Student: What chemical problem does this site on a bacterial GGDEF domain-containing protein pose?

Tutor: It combines a largely greasy helix, a strand and scattered polar groups. A binder must cover the nonpolar surface without burying charges or hydrogen-bonding groups unpartnered. Every structure and outcome here comes from computation, and none is an experimental measurement.

Student: The target sequence is: MSTLQQIASLEAHRAVRSGRWFSLLRIAPPGWAALDSDVEELAAVVRAHLRRTDAVLRVRDREIGVVLIETVGDDVHVAVDRLREALAARLPWLEVRIGWASVGPGQRPTWQEAWRWAGQLLVAAAAVPAAA

The starting minibinder is: MKEVKELTKEEILKLVELAEKQKNPDKYVKIVELDGTEFIVVPTEDSAVIIDLEEGAMVGFFKDGTINVFKIKINKDGSVSGTNLEAQ

Here is the predicted structure of the unmutated complex.
Amino acid sequence: MSTLQQIASLEAHRAVRSGRWFSLLRIAPPGWAALDSDVEELAAVVRAHLRRTDAVLRVRDREIGVVLIETVGDDVHVAVDRLREALAARLPWLEVRIGWASVGPGQRPTWQEAWRWAGQLLVAAAAVPAAA
Amino acid sequence: MKEVKELTKEEILKLVELAEKQKNPDKYVKIVELDGTEFIVVPTEDSAVIIDLEEGAMVGFFKDGTINVFKIKINKDGSVSGTNLEAQ
């Protein structure tokens, strides 16, 4: 947790100074489907499909946190789609939900708010039944 | 017929109260009706999420009084995309 806070706080300072944006992703399987080893494999797949400059951290018992550097809007959608394709190929038995929010320079949300919003969107993703 | 963005803090708290009283310990996801509108309510320890699927919107409510409103899209793969409605 403190490592995520350090990275997000640093990136928020950089965003204010340079006018750059970044995004926070929260990725988790549903609680009823997750083993510790599933979360470890999830983290490895996510790490393998993001840039070296992006951060990937296990947060909470069953959740992966991601910091996407200089990534906002449509670029987040591209990254999320790529992750979902990789997860479907590598971990087809594992249902995975993703919530995310972006942080810009000097604007709401703060990185703490964006992290909370990503969590709310993650909760929403888990609450909605999959389309038949 | 009430849009999610029109929900008052009192109505949000009522939805959360109704959701928490439902006897389904295996699920945090509750379907609650208020004034003829059906909401999906997910209470958590320090917050709640209230979703109107027909509207495609949700409210995030924190117990510190913070309220956020999102336009959401439910994707075919079960994911939820959200845009903060307060963004310019």

How do they meet?

Tutor: The binder lays its sheet against the target helix running from Arg116 to Ala127. Most contacts are hydrophobic, but binder Asp64 forms a salt bridge with target Arg116, and binder Asn68 hydrogen-bonds to target Trp117.

Student: What does M58L/F61K/E86K do?

Tutor: It is predicted to diminish binding sharply. Binder Met58 originally rests against target Gln120 and Leu121, Phe61 grazes Gln120, and Glu86 has no regular partner. The candidate has no reliable placement. Putting a charge in place of an aromatic ring may disturb the sheet, but the changes cannot be separated.

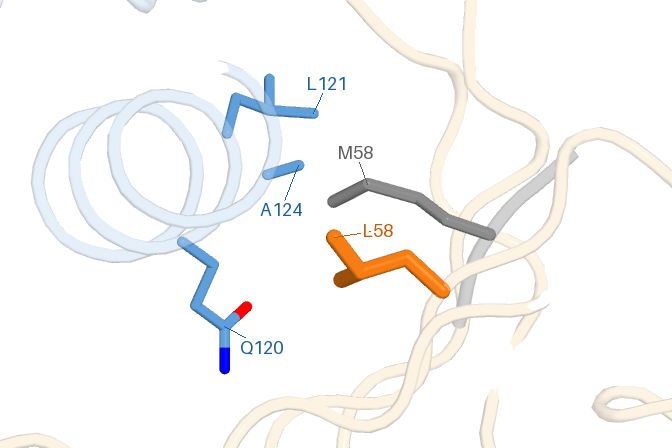
M58L beside target Gln120, Leu121 and Ala124, with the old side chain gray, the new one orange and target residues blue. Throughout, dashed lines are the polar contacts of just the one model drawn; some don't hold up in repeat predictions, and the text doesn't count them.

Student: And V42Q/N68G/E86V?

Tutor: Predicted binding is essentially unchanged, so the start remains the current lead. Binder Gln42 touches target Val123 as valine does, and position 86 stays unengaged. Gly68 gives up the hydrogen bond to target Trp117, suggesting that this bond is dispensable unless another change compensates.

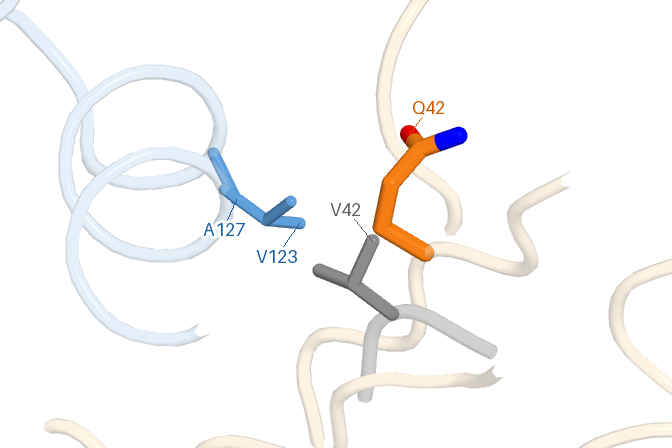
V42Q near target Val123 and Ala127.

Student: How does M58T/K76W/V80Y fare?

Tutor: This candidate is predicted to diminish binding greatly, and its position on the target becomes uncertain. In the current lead, binder Val80 fits against target Ala124 and Ala125, while Lys76 makes no lasting contact. Tyrosine may be too bulky there, and threonine may cover target Leu121 less well than Met58.

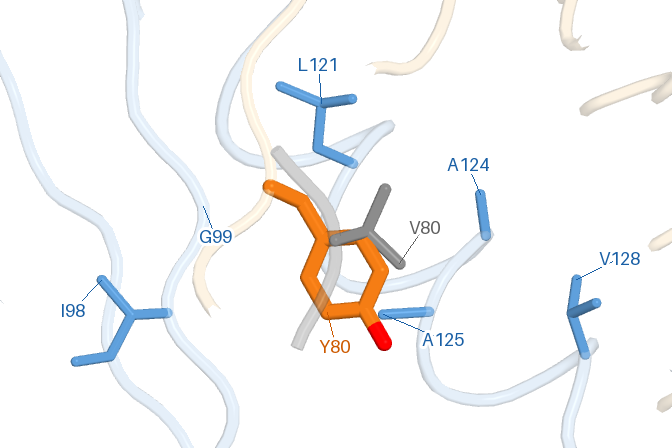
V80Y among target Ile98, Leu121, Ala124 and Ala125.

Student: What about V49S/V80W/S81L?

Tutor: A large drop in binding is predicted, with no dependable docking. Serine removes nonpolar surface that binder Val49 offers target Gln120 and Val123, while leucine replaces a Ser81 that only brushes target His77. Tryptophan at binder position 80 again suggests crowding, though neither aromatic is tested alone.

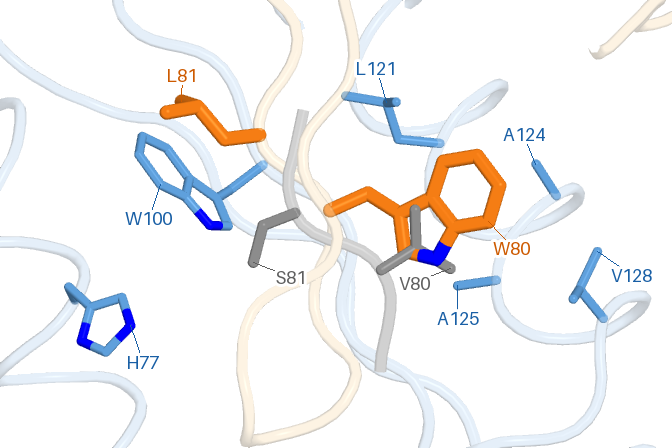
V80W/S81L near target His77, Trp100, Ala124 and Ala125.

Student: What happens with I72K/S81V/N84K?

Tutor: Together they are predicted to diminish binding severely. In the current lead, binder Ile72 lightly touches target Leu121, Ser81 skims His77, and Asn84 lies against Trp117. No trustworthy complex emerges, but lysines beside those hydrophobic target residues could be costly to strip of water.

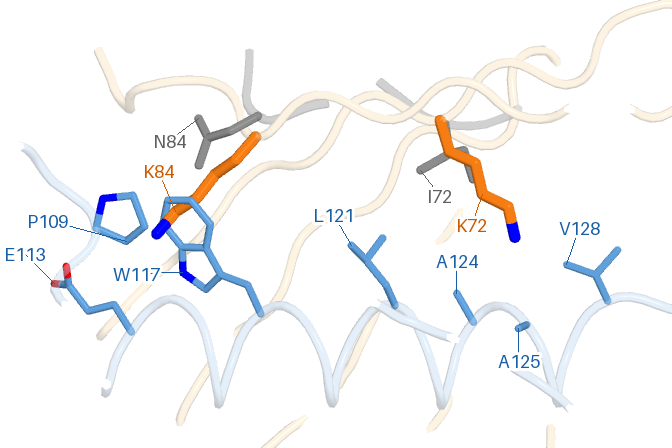
N84K/I72K overlaid on the earlier design's pose, near target Trp117 and Leu121.

Student: And V49I/N75D/N84S?

Tutor: That set is predicted to diminish binding, and the placement is again unsure. Binder Ile49 adds bulk by target Gln120 and Val123, Ser84 offers less surface to target Trp117, and Asp75 charges a previously unengaged position. The cause is unresolved.

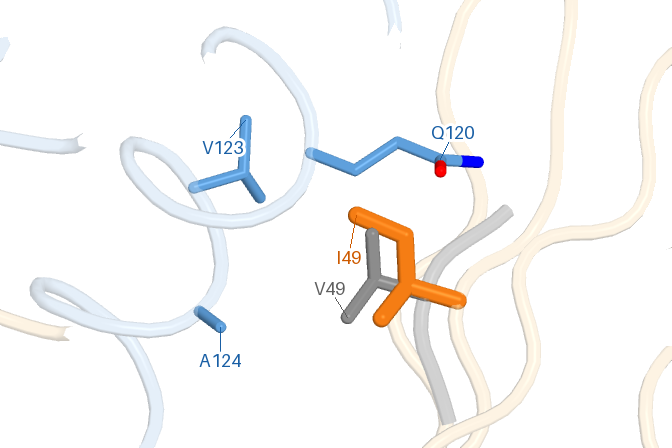
V49I beside target Gln120, Val123 and Ala124.

Student: What comes of N75Y/S79D/N84L?

Tutor: It is predicted to boost binding greatly and becomes the current lead. Binder Tyr75 reaches target His77 and Trp100, which asparagine does not. Where binder Ser79 only grazes target Arg84, aspartate forms a salt bridge and also hydrogen-bonds to the backbone of target Ile98. Binder Leu84 keeps the contact with target Trp117, now with a nonpolar side chain.

Binder Gly82 also gains a backbone hydrogen bond to target Trp100, while Asn68 loses its bond to Trp117. Pairing with the target's strand plausibly anchors the binder, though no single change can take the credit.

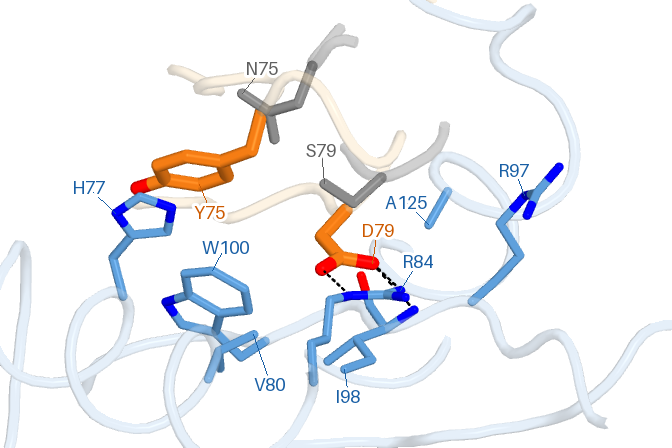
S79D/N75Y with target His77, Arg84, Ile98 and Trp100.

Student: What does F61N do alone?

Tutor: It is predicted to diminish binding drastically, leaving no credible docked arrangement. Binder Phe61 hardly contacts target Gln120, so lost contact explains little. Strand side chains alternate faces, and this ring may support the binder's own core. That would also fit the result for the candidate containing F61K.

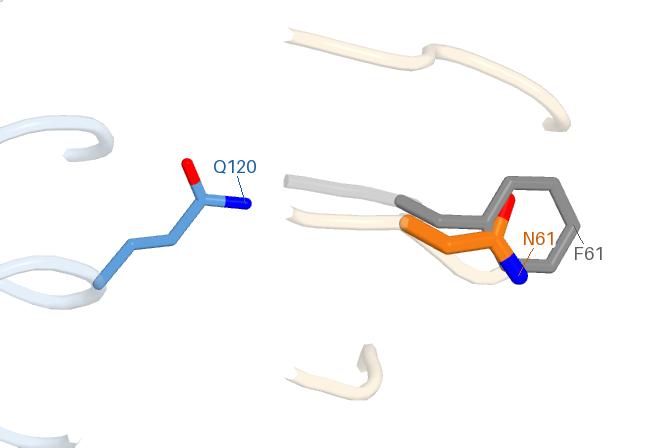
F61N near target Gln120.

Student: How about E3K/D64E/D77S?

Tutor: The prediction is diminished binding. Binder Glu64 preserves the salt bridge to target Arg116, and position 3 stays clear of the target. Ser77 escapes a nearby like charge, target Asp81, but loses the salt bridge that binder Asp77 makes with target Arg84. Backbone bonds from binder Val80 and Gly82 to target Trp100 also vanish, perhaps outweighing new contacts with target Ala131.

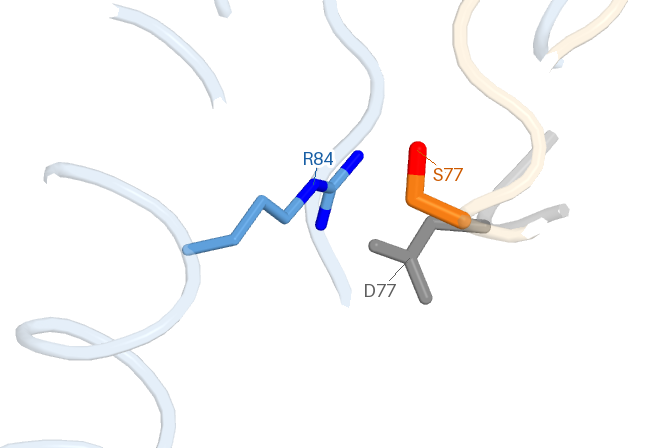
D77S beside target Arg84.

Student: And G60S?

Tutor: This change is predicted to boost binding, and the current lead now carries it. Binder Gly60 scarcely reaches target Gln120, whereas serine sits against it and forms a hydrogen bond. Binder Ser47 bonds to that glutamine too. Although binder Val49 loses touch with Gln120, and Phe70 with target Leu121, a small hydroxyl seems well suited to satisfying the amide.

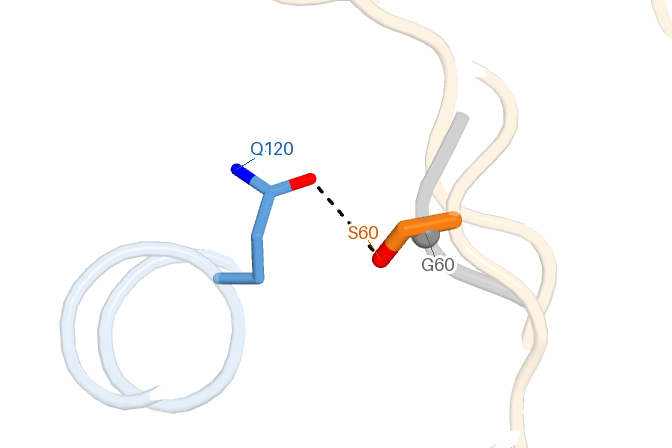
G60S beside target Gln120.

Student: What follows from V42E/K73I/D77H?

Tutor: Binding is predicted to diminish steeply. Binder Glu42 still meets target Val123, but puts a charge against a hydrophobic group. His77 of the binder stays against target Arg84 without aspartate's negative charge, and position 73 remains unengaged. Binder Asp64 loses its salt bridge, and Gly82 its backbone bonds to target Trp100 and Ser102, so the damage appears widespread.

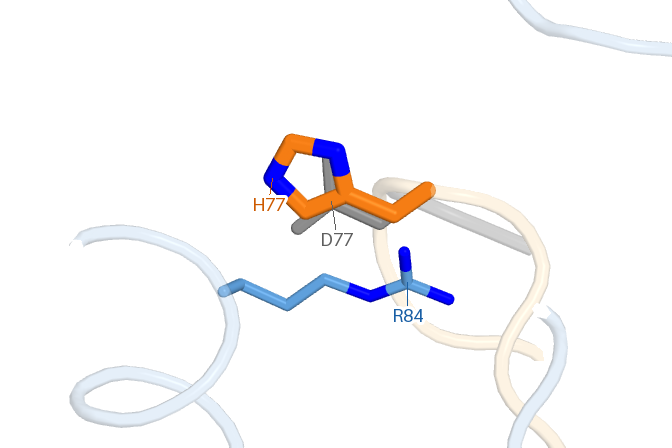
D77H next to target Arg84.

Student: Does E20K matter?

Tutor: It is predicted to leave binding about the same and is not kept. Neither side chain at this position in the binder's helix engages the target, which probably explains why reversing the charge is tolerated.

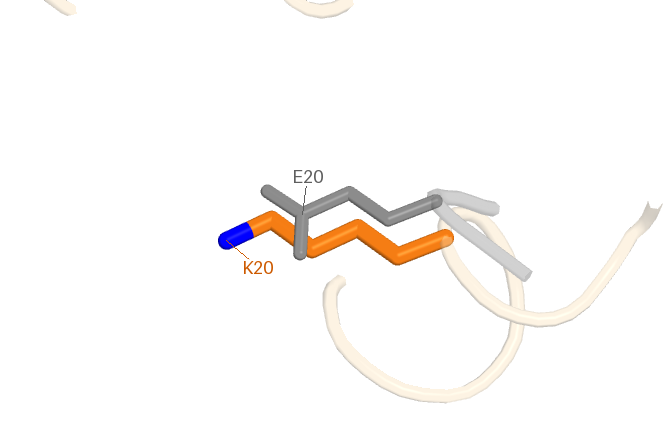
E20K, with no target residue close enough to draw.

Student: What about M58L by itself?

Tutor: Predicted binding holds level, and the current lead stays. Binder Leu58 only brushes target Gln120, Leu121 and Ala124, where methionine sits firmly against the first two, while binder Asp79 gains contact with target Trp100. Either hydrophobic residue seems acceptable, pointing suspicion in the first candidate toward its other changes.

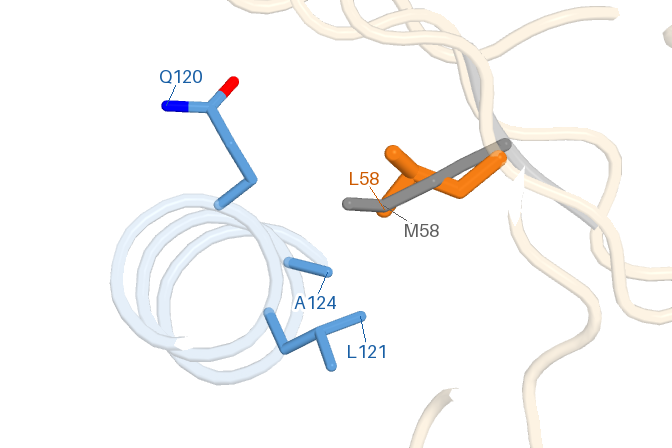
M58L near target Gln120, Leu121 and Ala124.

Student: And S60N/F62I/E86D?

Tutor: These are predicted to diminish binding heavily, with no convincing placement. Asparagine may be too large to reproduce binder Ser60's bond to target Gln120, and isoleucine lacks the broad ring that binder Phe62 lays against target Arg116 and Gln120. Binder Glu86 only skims target Gln107, making it a less obvious suspect.

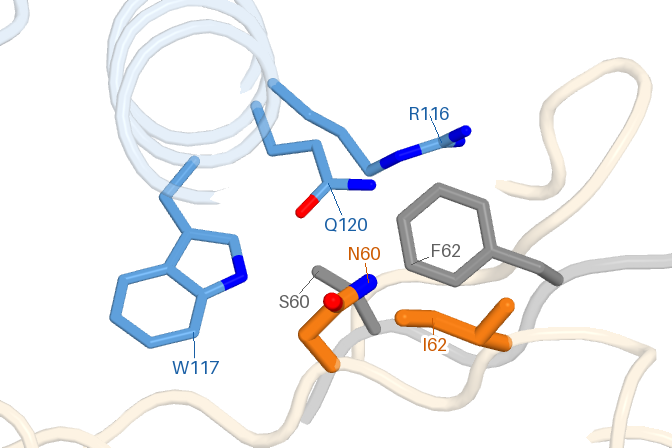
S60N/F62I with target Arg116, Trp117 and Gln120.

Student: How does D64E/T66Y/S81W turn out?

Tutor: It is predicted to diminish binding substantially. Binder Ser81 lies against target Trp100, whereas Trp81 contacts target Leu121, Ala124, Ala125 and Val128 and makes backbone bonds to Ile98 and Trp100. However, the binder shifts. Its Glu64 and Tyr66 lose touch with target Arg116, which pairs with binder Asp46 instead, and its Thr44 and Val49 leave target Val123. The large ring may win local contacts at the expense of overall fit.

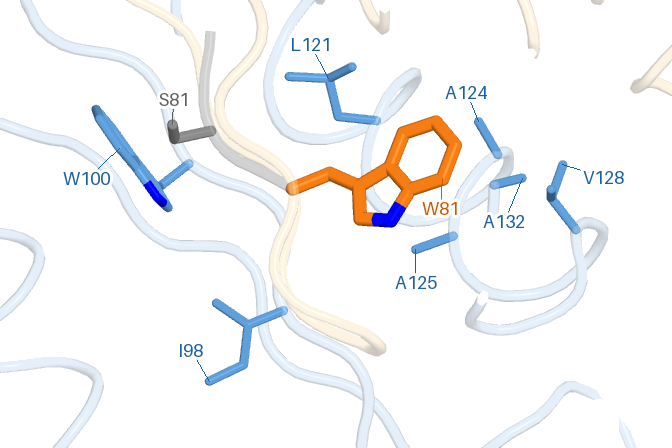
S81W among target Ile98, Trp100, Leu121, Ala124 and Val128.

Student: What of L53Q/N68Q/S81N?

Tutor: Here too, the changes are predicted to diminish binding, though less severely. Binder Gln53 trades a faint contact with target Pro129 for a firmer one with Val128, and position 68 still grazes target Trp117. Binder Asn81 adds a hydrogen bond to target Trp100's backbone, but Gly82 loses its bonds to Trp100 and Ser102. The new amide may compete with strand pairing. Binder Asp46 again replaces Asp64 at target Arg116.

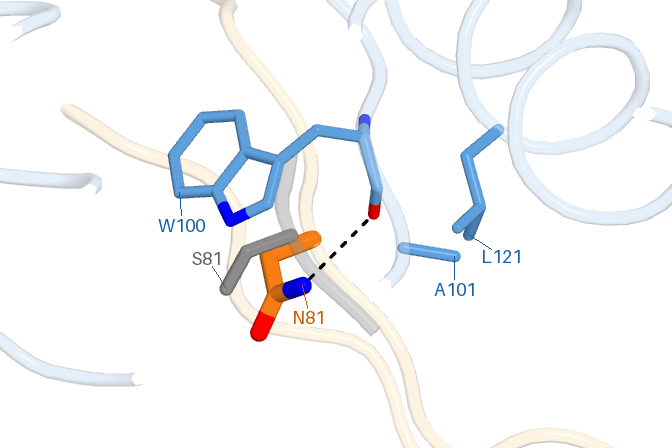
S81N near target Trp100, Ala101 and Leu121.

Student: And M58L/T83I/L85I?

Tutor: The combination is predicted to boost binding and becomes the current lead. Binder Ile83 settles against target Gly104, where threonine only brushes Ser102, and binder Phe70 regains target Leu121. Leu58 again makes light contacts, and position 85 has no steady partner. Since M58L alone is neutral, the gain probably involves the isoleucines, whose branched side chains suit a strand.

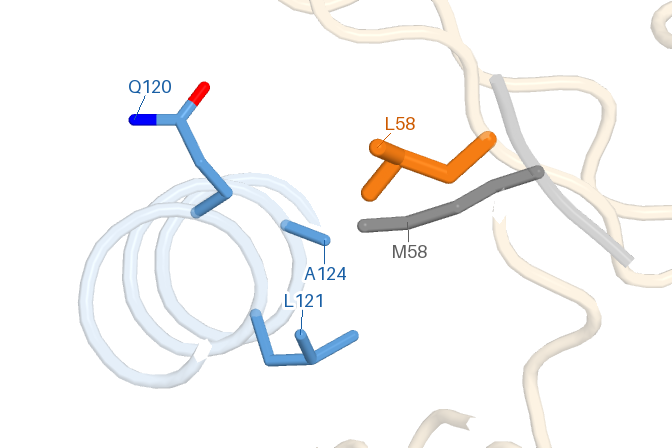
M58L alongside target Gln120, Leu121 and Ala124.

Student: What does E3K/K27E/D77S do?

Tutor: It is predicted to diminish binding sharply, and the binder finds no reliable position. Its Glu3 and Lys27 have no regular target contacts, whereas its Asp77 forms a salt bridge with target Arg84. Every candidate replacing that aspartate fares worse, suggesting that it matters, although other changes always accompany it.

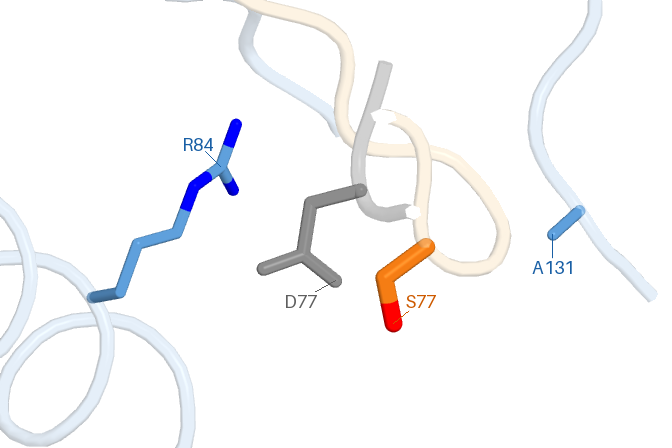
D77S overlaid on the earlier design's pose, near target Arg84 and Ala131.

Student: Which design is best overall?

Tutor: The one carrying M58L/G60S/N75Y/S79D/T83I/N84L/L85I, with a confidently modelled interface and far better predicted binding than the start. Its sequence is: MKEVKELTKEEILKLVELAEKQKNPDKYVKIVELDGTEFIVVPTEDSAVIIDLEEGALVSFFKDGTINVFKIKIYKDGDVSGILIEAQ

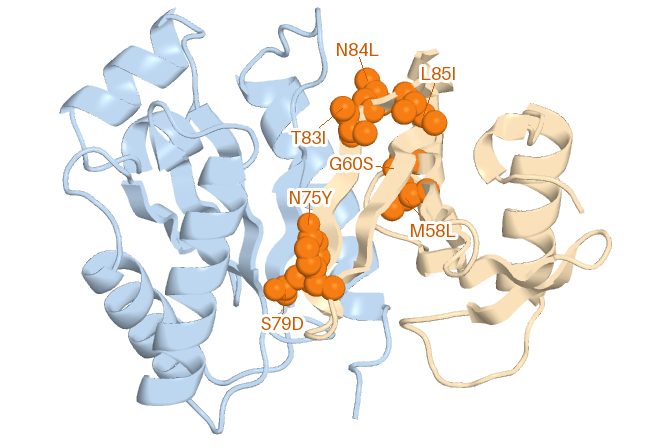
The final complex, with the target pale blue, the binder pale orange and side chains that differ from the start as orange spheres.

Student: So what does this target want from a binder?

Tutor: The predictions favor a sheet that covers the helix and pairs with the neighboring strand. Binder Val80 and Gly82 supply backbone bonds along target Ile98, Trp100 and Ser102. Compact hydrophobic residues at binder positions 42, 49, 51, 74 and 80 cover target Val123, Ala124, Ala125 and Val128, while Phe70 and Leu84 meet target Trp117, Phe62 meets Arg116 and Gln120, and Ile83 meets Gly104.

Polar groups appear to work best with specific partners: binder Ser47 and Ser60 with target Gln120, Asp64 with target Arg116, and Asp77 and Asp79 with target Arg84. Binder Tyr75 provides a ring against target His77 and Trp100.

The predictions also favor keeping binder Phe61 and avoiding larger residues at positions 80 and 81, charges against hydrophobic patches, and new contacts that cost the strand pairing. Apart from Ser60 and Phe61, these preferences rest on grouped changes and modelled contacts, so they are less certain.